# Side-chain replacements in a nanobody against a Chloroflexota imine deaminase

The target was the reactive intermediate/imine deaminase from Chloroflexota.

Target sequence: MKKRVHSVDILPKFGPYSHVVEAGGFLFVSGIVSIDLKKDLTITDDIRAATELVLNNVKRALESAGSRLDNVVKVTVFLRDMADFNSMNEVYRTFFSENPPARSCVAVKEIPGNFPVEIEVIAIK

Starting nanobody sequence: EVQLVESGGGLVQPGGSLTLSCAASGFNFSTLYMAWYRQAPGKKRELVAGINGDGTSGYMDSVKGRFTISRDNAKNSVYLQMNSLRAEDTAVYYCAAIIEINRRYILYWGQGTLVTVSS

Computed backbone of the complex, before any changes:
């Protein structure tokens, strides 16, 4: 099975990973954090703004590889603090409203860069 | 401490070309995400192009196909080749780097170099 690597234009990488890997008709999108290159690269504690930025970047990653949000089949949400769950969900539902994908959501000890949320997805192409 | 020094700006006619250079010092350049931003008079600073340590790069739509970002890790330098320049490309161009300090990411800026595109 042949794998293909896609890069998301302008999105930085902070380690040895690809933004998107395509294999077997699926797209595997690396965990995306709420980085905003249009501003002075601040880490926001505003979980709603952070979730929106992350999901827009997930959308951009899928589009760069020839797919779209409607093709997402699995989402994993990593939260810095589970107290943010309901606020994250308020934004999340605006991106995944009909026939939402399977999901796991957990709080973790740390997210690199101390971001409040990190999201990875699996999508069909 | 990161230091970023831009050079290569100047006056050029529409349709012309310029190469901007940015020399970086003070850390391990080969792992850094490097970028060019620009700020036209009266406008907000905007991202133009970015390049990861492995050479993977991306561009804003209005410059795609005309501008090329590249890096030379042996010289700790990043470049912006600007072709088919237009009047709307007139701006101060800034080199930027993203670095990690204390598990946080911060953005360092150079002082900028002026590009003027006019007849």
């Amino acid at each position: 099975m042949k794998k293909r690597v896609h890069s998301v234009d302008i999105l930085p990488k902070f380690g040895p990973y690809s933004h998107v890997v395509e294999a077997g008709g699926f797209l595997f999108v690396s965990g995306i954090v709420s980085i905003d290159l249009k501003k002075d690269l601040t880490i926001t504690d505003d979980i709603r703004a952070a979730t929106e930025l992350v999901l827009n970047n997930v959308k951009r990653a899928l589009e760069s590889a020839g797919s779209r949000l409607d093709n997402v089949v699995k989402v994993t949400v990593f939260l810095r603090d589970m107290a943010d769950f309901n606020s994250m969900n308020e934004v999340y539902r605006t991106f995944f409203s009909e026939n939402p994908p399977a999901r796991s959501c957990v709080a973790v000890k740390e997210i690199p860069g101390n971001f409040p949320v990190e999201i990875e997805v699996i999508a069909i192409k | 401490e990161v230091q970023l020094v831009e050079s290569g700006g100047g006056l050029v006619q529409p349709g012309g070309s310029l190469t901007l250079s940015c020399a970086a010092s003070g850390f391990n350049f080969s792992t850094l995400y490097m970028a060019w931003y620009r700020q036209a008079p009266g406008k907000k600073r905007e991202l133009v192009a970015g390049i990861n340590g492995d050479g993977t790069s991306g561009y804003m739509d209005s410059v795609k196909g005309r501008f090329t970002i590249s890096r030379d890790n042996a010289k700790n330098s990043v470049y912006l080749q600007m072709n088919s320049l237009r009047a709307e490309d007139t701006a101060v161009y800034y080199c930027a780097a993203i670095i990690e300090i204390n598990r946080r990411y911060i953005l360092y800026w150079g002082q900028g170099t002026l590009v003027t595109v006019s007849s």

All structures were computed models of the complex, and all binding outcomes were predictions drawn from them rather than measurements.

1. Gly58Asp in CDR2 and Ile101Arg in CDR3 together gave weaker predicted binding than the starting design, which remained the template (the best design so far, from which each variant was made). Gly58 had only grazed target Asp9 and Ile10, and Ile101 had no consistent partner. The variant could not be placed reliably on the target, so its contacts offered no explanation.

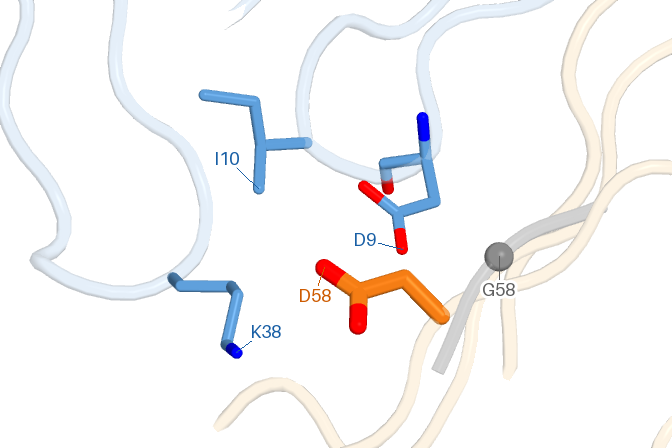
Gly58Asp near target Asp9, Ile10 and Lys38, with the old side chain in gray, the new one in orange and target residues in blue. Only one of the repeated predictions is pictured each time, with dashes for its possible hydrogen bonds; a bond that most other predictions lack is treated as absent in the text.

2. Asn52Tyr in CDR2 with Tyr105Trp in CDR3 was predicted to impair binding severely. Asn52 had hydrogen-bonded to the backbone of target Leu11 and Lys13 and rested against Pro12 and Lys13, while Tyr105 lay on target Phe14, Gly113 and Phe115. Both replacements added bulk at occupied sites, but with no dependable model of the complex their effects could not be separated.

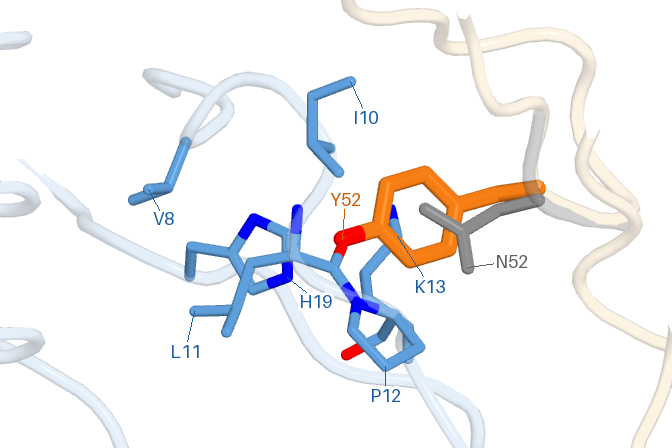
Asn52Tyr superimposed on the template's pose, near target Leu11, Pro12 and Lys13.

3. For Asn52Tyr, Gly58Val and Tyr105Arg, the predicted effect was strongly negative, and the binding mode was uncertain. Besides removing the hydrogen-bonding amide of Asn52, this variant put a flexible cation where an aromatic ring had met two target phenylalanines. That was plausibly a poor match, although no replacement was isolated.

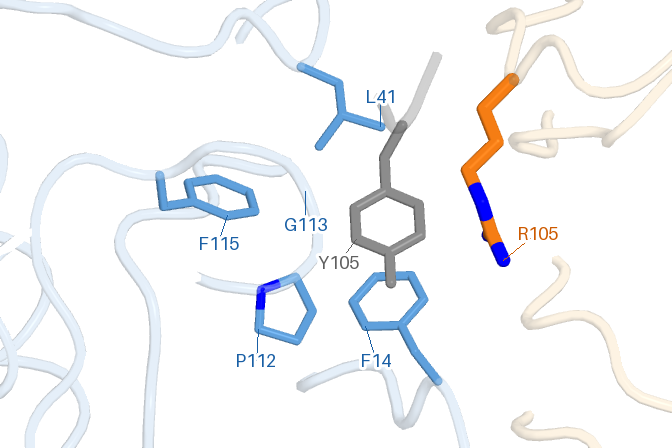
Tyr105Arg overlaid on the template's pose, beside target Phe14, Gly113 and Phe115.

4. Leu107Phe in CDR3 was predicted to improve binding, and this variant became the template. Leucine had contacted only target Leu41, whereas phenylalanine also reached Ile35, Leu37, Asp40 and Thr42, suggesting that the broad ring covered this loop better. In the binder framework, Arg45 gained a salt bridge to target Asp40, Tyr37 settled against the same residue, and Leu47 met target Lys38. In exchange, binder Tyr33 lost its hydrogen bond to the backbone of target Ile10, and binder Ile98 parted from target Leu41.

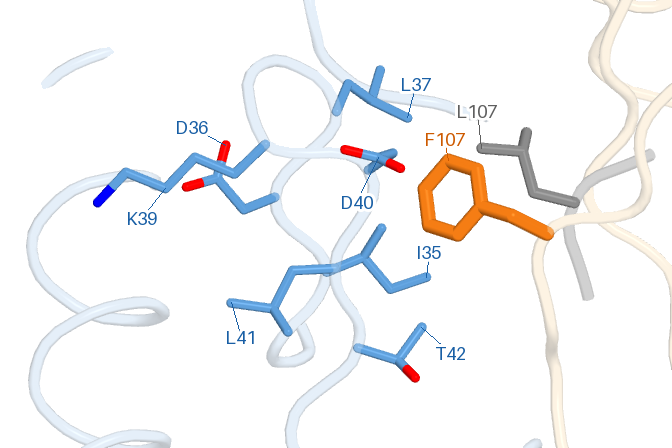
Leu107Phe with target Ile35, Leu37, Asp40, Leu41 and Thr42.

5. Phe107Val was expected to hurt binding, so phenylalanine was retained. Valine kept no steady contact with the target loop that the ring had covered, and binder Tyr37 lost its packing against target Asp40. New contacts from binder Glu100 to target Phe14 and from binder Tyr105 to target Ile35 apparently did not compensate. Position 107 seemed to need reach as well as hydrophobicity.

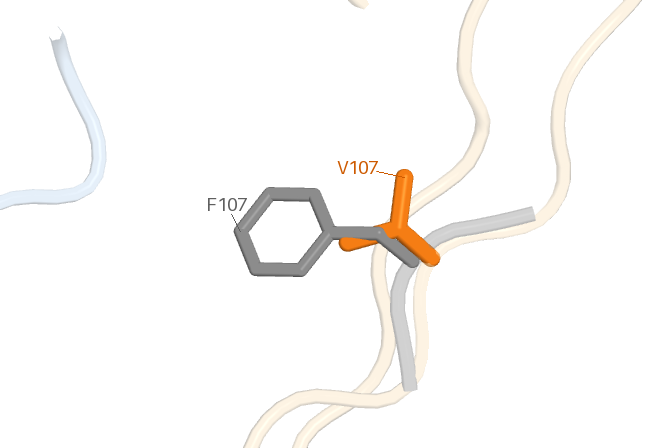
Phe107Val, with the template binder superimposed on the variant's pose.

6. Predicted binding was much weaker with Gly58Asn and Phe107Arg, and no credible arrangement of the complex emerged. Gly58 had been marginal, whereas Phe107 had lain among target Ile35, Leu37 and Leu41. Placing a charge among those aliphatic side chains was the likelier cause, though the pairing left this unproven.

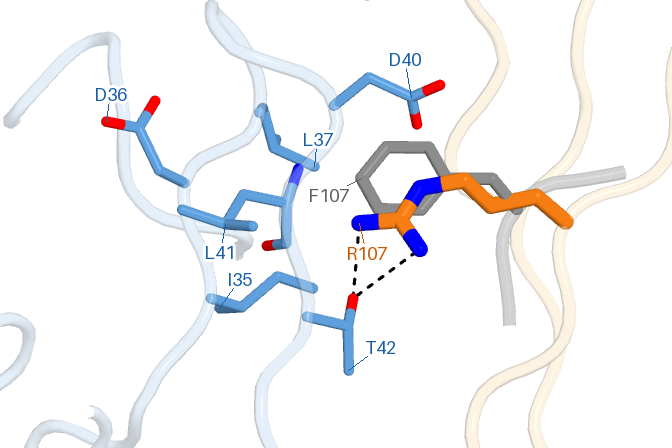
Phe107Arg with target Ile35, Leu37, Asp40 and Leu41.

7. Arg104Trp, alone in CDR3, was predicted to be highly deleterious. The arginine had merely brushed target Gly113 and Asn114, and the variant had no reliable placement, so the contacts did not explain the size of the loss. A rigid indole may have been hard to accommodate where a flexible, charged side chain could stay solvated.

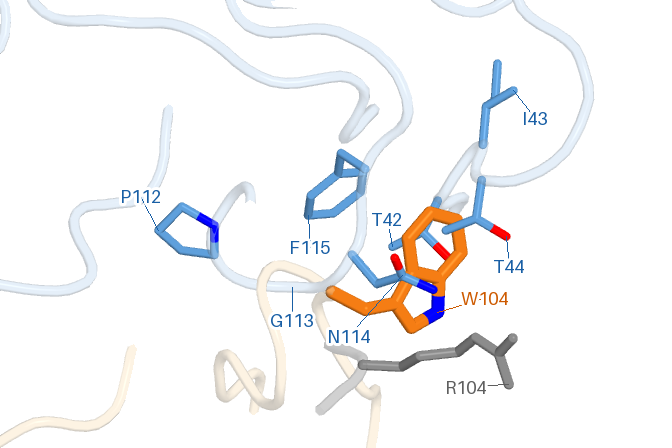
Arg104Trp laid onto the template's pose, near target Thr44, Gly113 and Asn114.

8. Asp54Glu, Arg103Lys and Tyr105Phe were together expected to hurt binding greatly. In the template, CDR2 Asp54 formed a salt bridge with target Lys13, and CDR3 Arg103 formed another with target Glu110, plus a main-chain hydrogen bond to target Asn114. Tyr105 covered the patch around target Phe14 and Phe115. The replacements preserved charge and aromaticity, yet the complex became uncertain, suggesting that length or hydrogen-bonding geometry mattered at one or more of these sites.

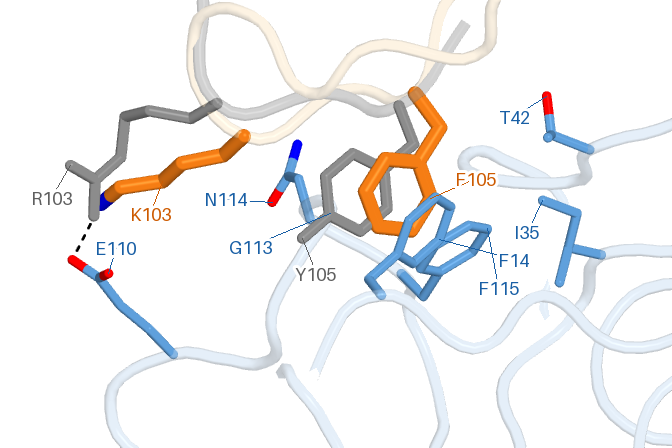
Tyr105Phe and Arg103Lys with target Phe14, Glu110, Asn114 and Phe115.

9. Ile98Trp with Arg104Tyr had a large negative predicted effect and yielded no trustworthy pose. Ile98, in CDR3, had fitted against target Pro12 and Phe14, where tryptophan may have been too large. However, an aromatic residue again replaced the lightly engaged Arg104, which could itself have accounted for the result.

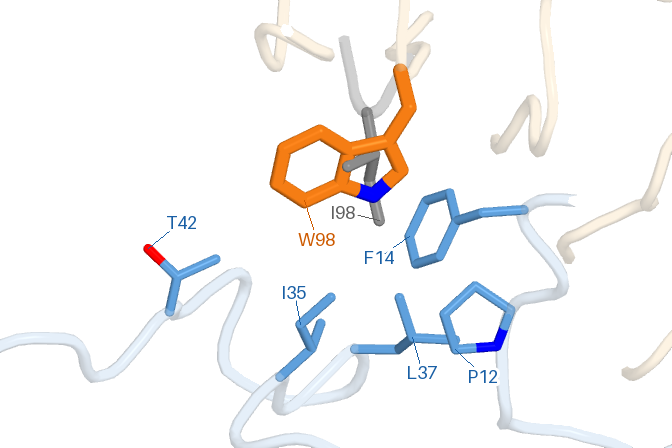
Ile98Trp overlaid on the template's pose, with target Pro12, Phe14 and Leu37.

10. Three CDR2 replacements, Asn52Met, Ser57Leu and Gly58Asn, made predicted binding far weaker. Asn52 had hydrogen-bonded to the backbone of target Lys13, a role for which methionine was poorly equipped. Ser57 and Gly58 had only skimmed target Asp9. Lost polarity and added bulk were both possible causes, as the new contacts could not be established.

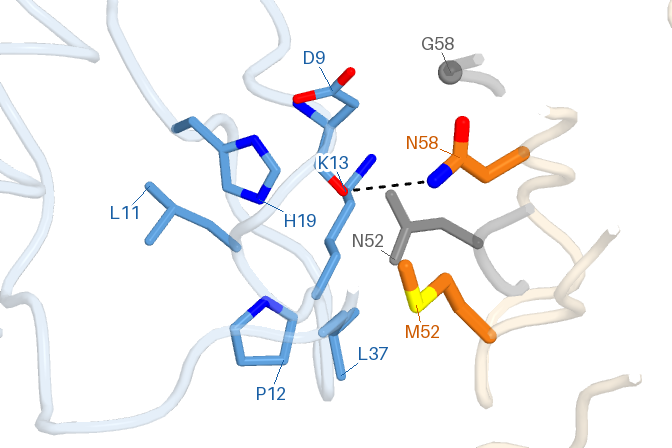
Asn52Met and Gly58Asn near target Asp9, Pro12 and Lys13.

11. The combination of Tyr33Phe, Asn52Phe and Ile98Met was predicted to impair binding sharply. All three original residues had touched target Pro12, with Tyr33 of CDR1 also reaching target Leu37 and Ile98 reaching target Phe14. The variant was not placed with confidence. Reshaping this cluster while removing the side-chain hydrogen bond at position 52 may have spoiled its fit.

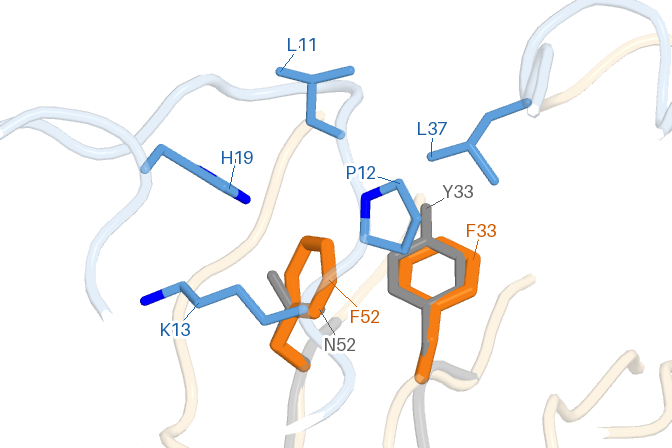
Asn52Phe and Tyr33Phe superimposed on the template's pose, beside target Pro12, Lys13 and Leu37.

12. Thr56Val in CDR2 was predicted to be strongly deleterious. Threonine had rested against target Ser7, and valine, nearly identical in shape, left the binding mode unresolved. Exchanging a hydroxyl for a methyl group may have been unfavorable in polar surroundings, but that modest contact hardly explained so large a change.

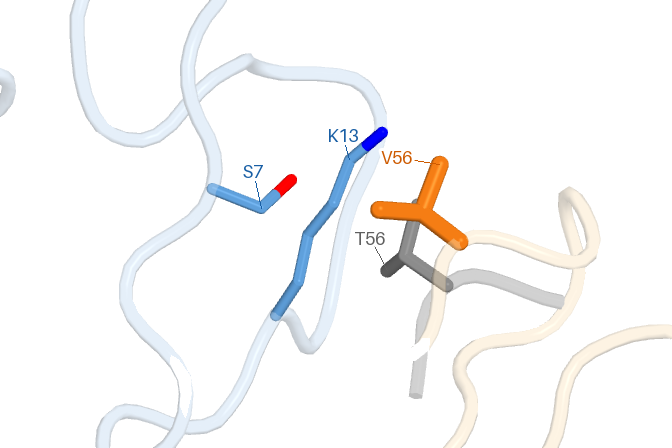
Thr56Val with target Ser7 and Lys13.

13. With Gly58Asp and Tyr105Trp, predicted binding was stronger, and both were carried into the template. Trp105 kept the tyrosine's contacts with target Phe14, Gly113 and Phe115 and extended to Pro112, while binder Tyr33 gained contact with target Phe14. Asp58 sat close to the like charge of target Asp9, and some packing was lost, including that of binder Thr56 on target Ser7. The larger indole was therefore the more plausible source of the gain, although it was not tested alone. Both replacements had appeared earlier in weaker variants, so context evidently mattered.

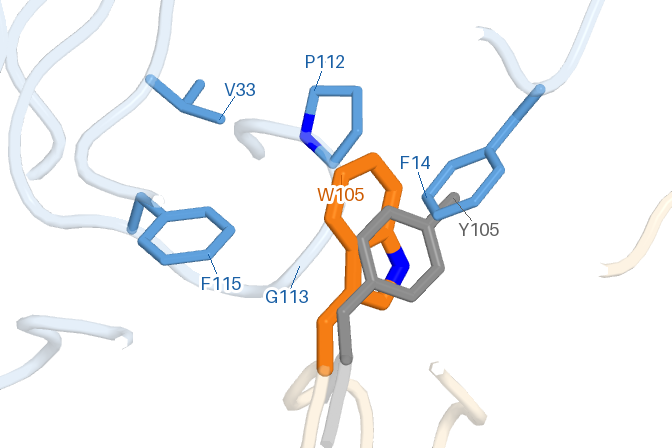
Tyr105Trp with target Phe14, Pro112, Gly113 and Phe115.

14. The predicted effect of Asp54Tyr, Arg103Thr and Trp105Ser was heavily negative. These replacements removed the charges that had paired with target Lys13 and Glu110, along with the ring that had covered target Phe14 and Phe115. No dependable complex resulted, and the cost of each loss remained unknown.

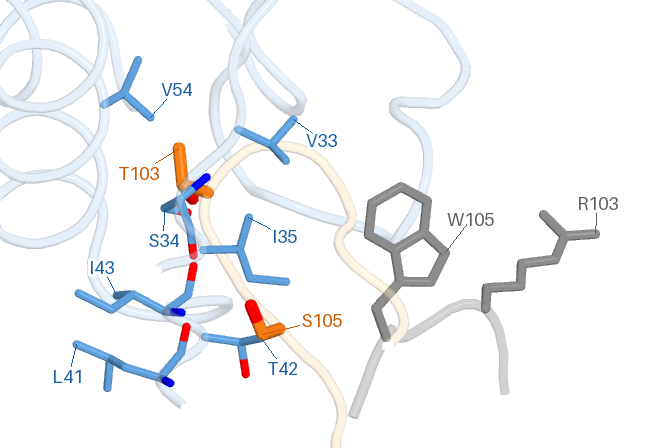
Trp105Ser and Arg103Thr laid onto the template's pose, with target Ile35, Leu41 and Thr42.

15. Asn52Tyr on its own gave much weaker predicted binding, leaving the template unchanged. Asparagine had lain against target Lys13 and hydrogen-bonded to its backbone, whereas the tyrosine variant could not be positioned reliably. The ring possibly lacked room among the side chains of this template.

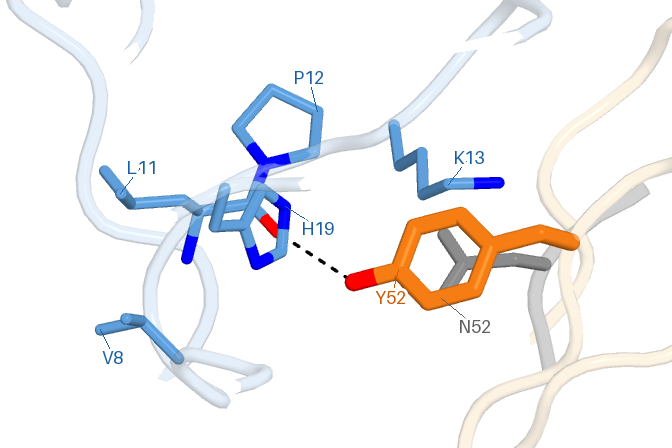
Asn52Tyr near target Leu11, Pro12, Lys13 and His19.

16. Asn52Tyr accompanied by Thr56Gly and Ile98Leu was predicted to be beneficial, and all three were kept. Tyr52 preserved the hydrogen bond to the backbone of target Lys13 and spread across target Pro12, Lys13, Phe14 and Leu37. Gly56 made no steady contact where threonine had grazed target Lys13, and Leu98 retained target Phe14 but gave up Pro12. Binder Leu32 met target Phe14 as Tyr33 left it, and Trp105 reached target Ile35. Since tyrosine alone had been deleterious in the same template, one or both companions probably accommodated it, perhaps by loosening CDR2 or vacating space near target Pro12.

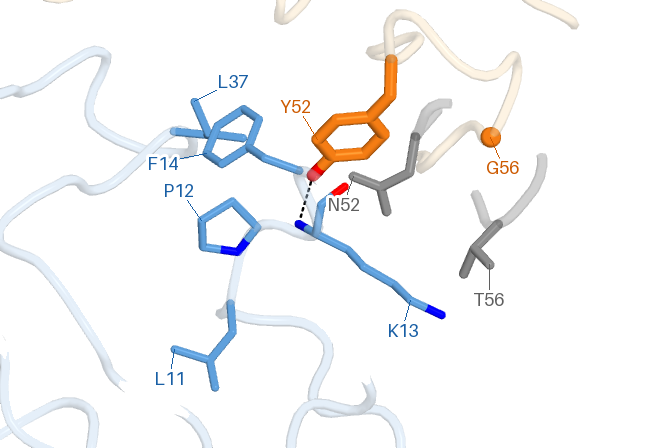
Asn52Tyr and Thr56Gly with target Pro12, Lys13, Phe14 and Leu37.

Variant 16 was the best design overall, with a confidently modeled interface and far stronger predicted binding than the start. It carried Asn52Tyr, Thr56Gly, Gly58Asp, Ile98Leu, Tyr105Trp and Leu107Phe, numbered sequentially along the chain rather than by an antibody scheme.

Final sequence: EVQLVESGGGLVQPGGSLTLSCAASGFNFSTLYMAWYRQAPGKKRELVAGIYGDGGSDYMDSVKGRFTISRDNAKNSVYLQMNSLRAEDTAVYYCAALIEINRRWIFYWGQGTLVTVSS

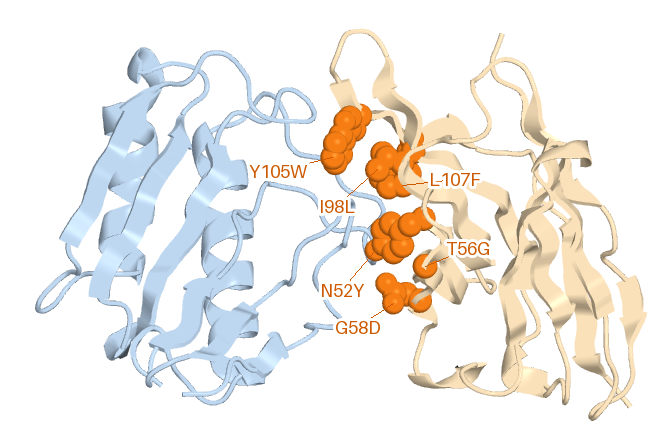
The final complex, with the target in pale blue, the binder in pale orange and side chains that differ from the start as orange spheres.

The predictions favored a binder that laid large aromatic side chains over the target's loops. Trp105 covered target Phe14, Ile35, Pro112, Gly113 and Phe115, while Phe107 finally rested on target Asp40 and Thr42. Tyr52 combined packing with a hydrogen bond to the target backbone, but was favored only alongside Gly56 and Leu98. Binder Leu32 and Leu98 added aliphatic packing around target Phe14, and binder Tyr33 and Tyr37 engaged target Leu37. Around these contacts, the final model paired binder Arg45, Arg103 and Arg104 with target Asp40, Glu110 and Asp45, respectively.

The predictions disfavored valine at binder positions 56 and 107 and tryptophan at 104. Less certainly, because the evidence came from combinations, they also argued against nonaromatic residues at 105, a charge at 107 and replacement of Arg103. Overall, they favored broad aromatic coverage bordered by arginines, with any added bulk at position 52 judged together with the surrounding side chains.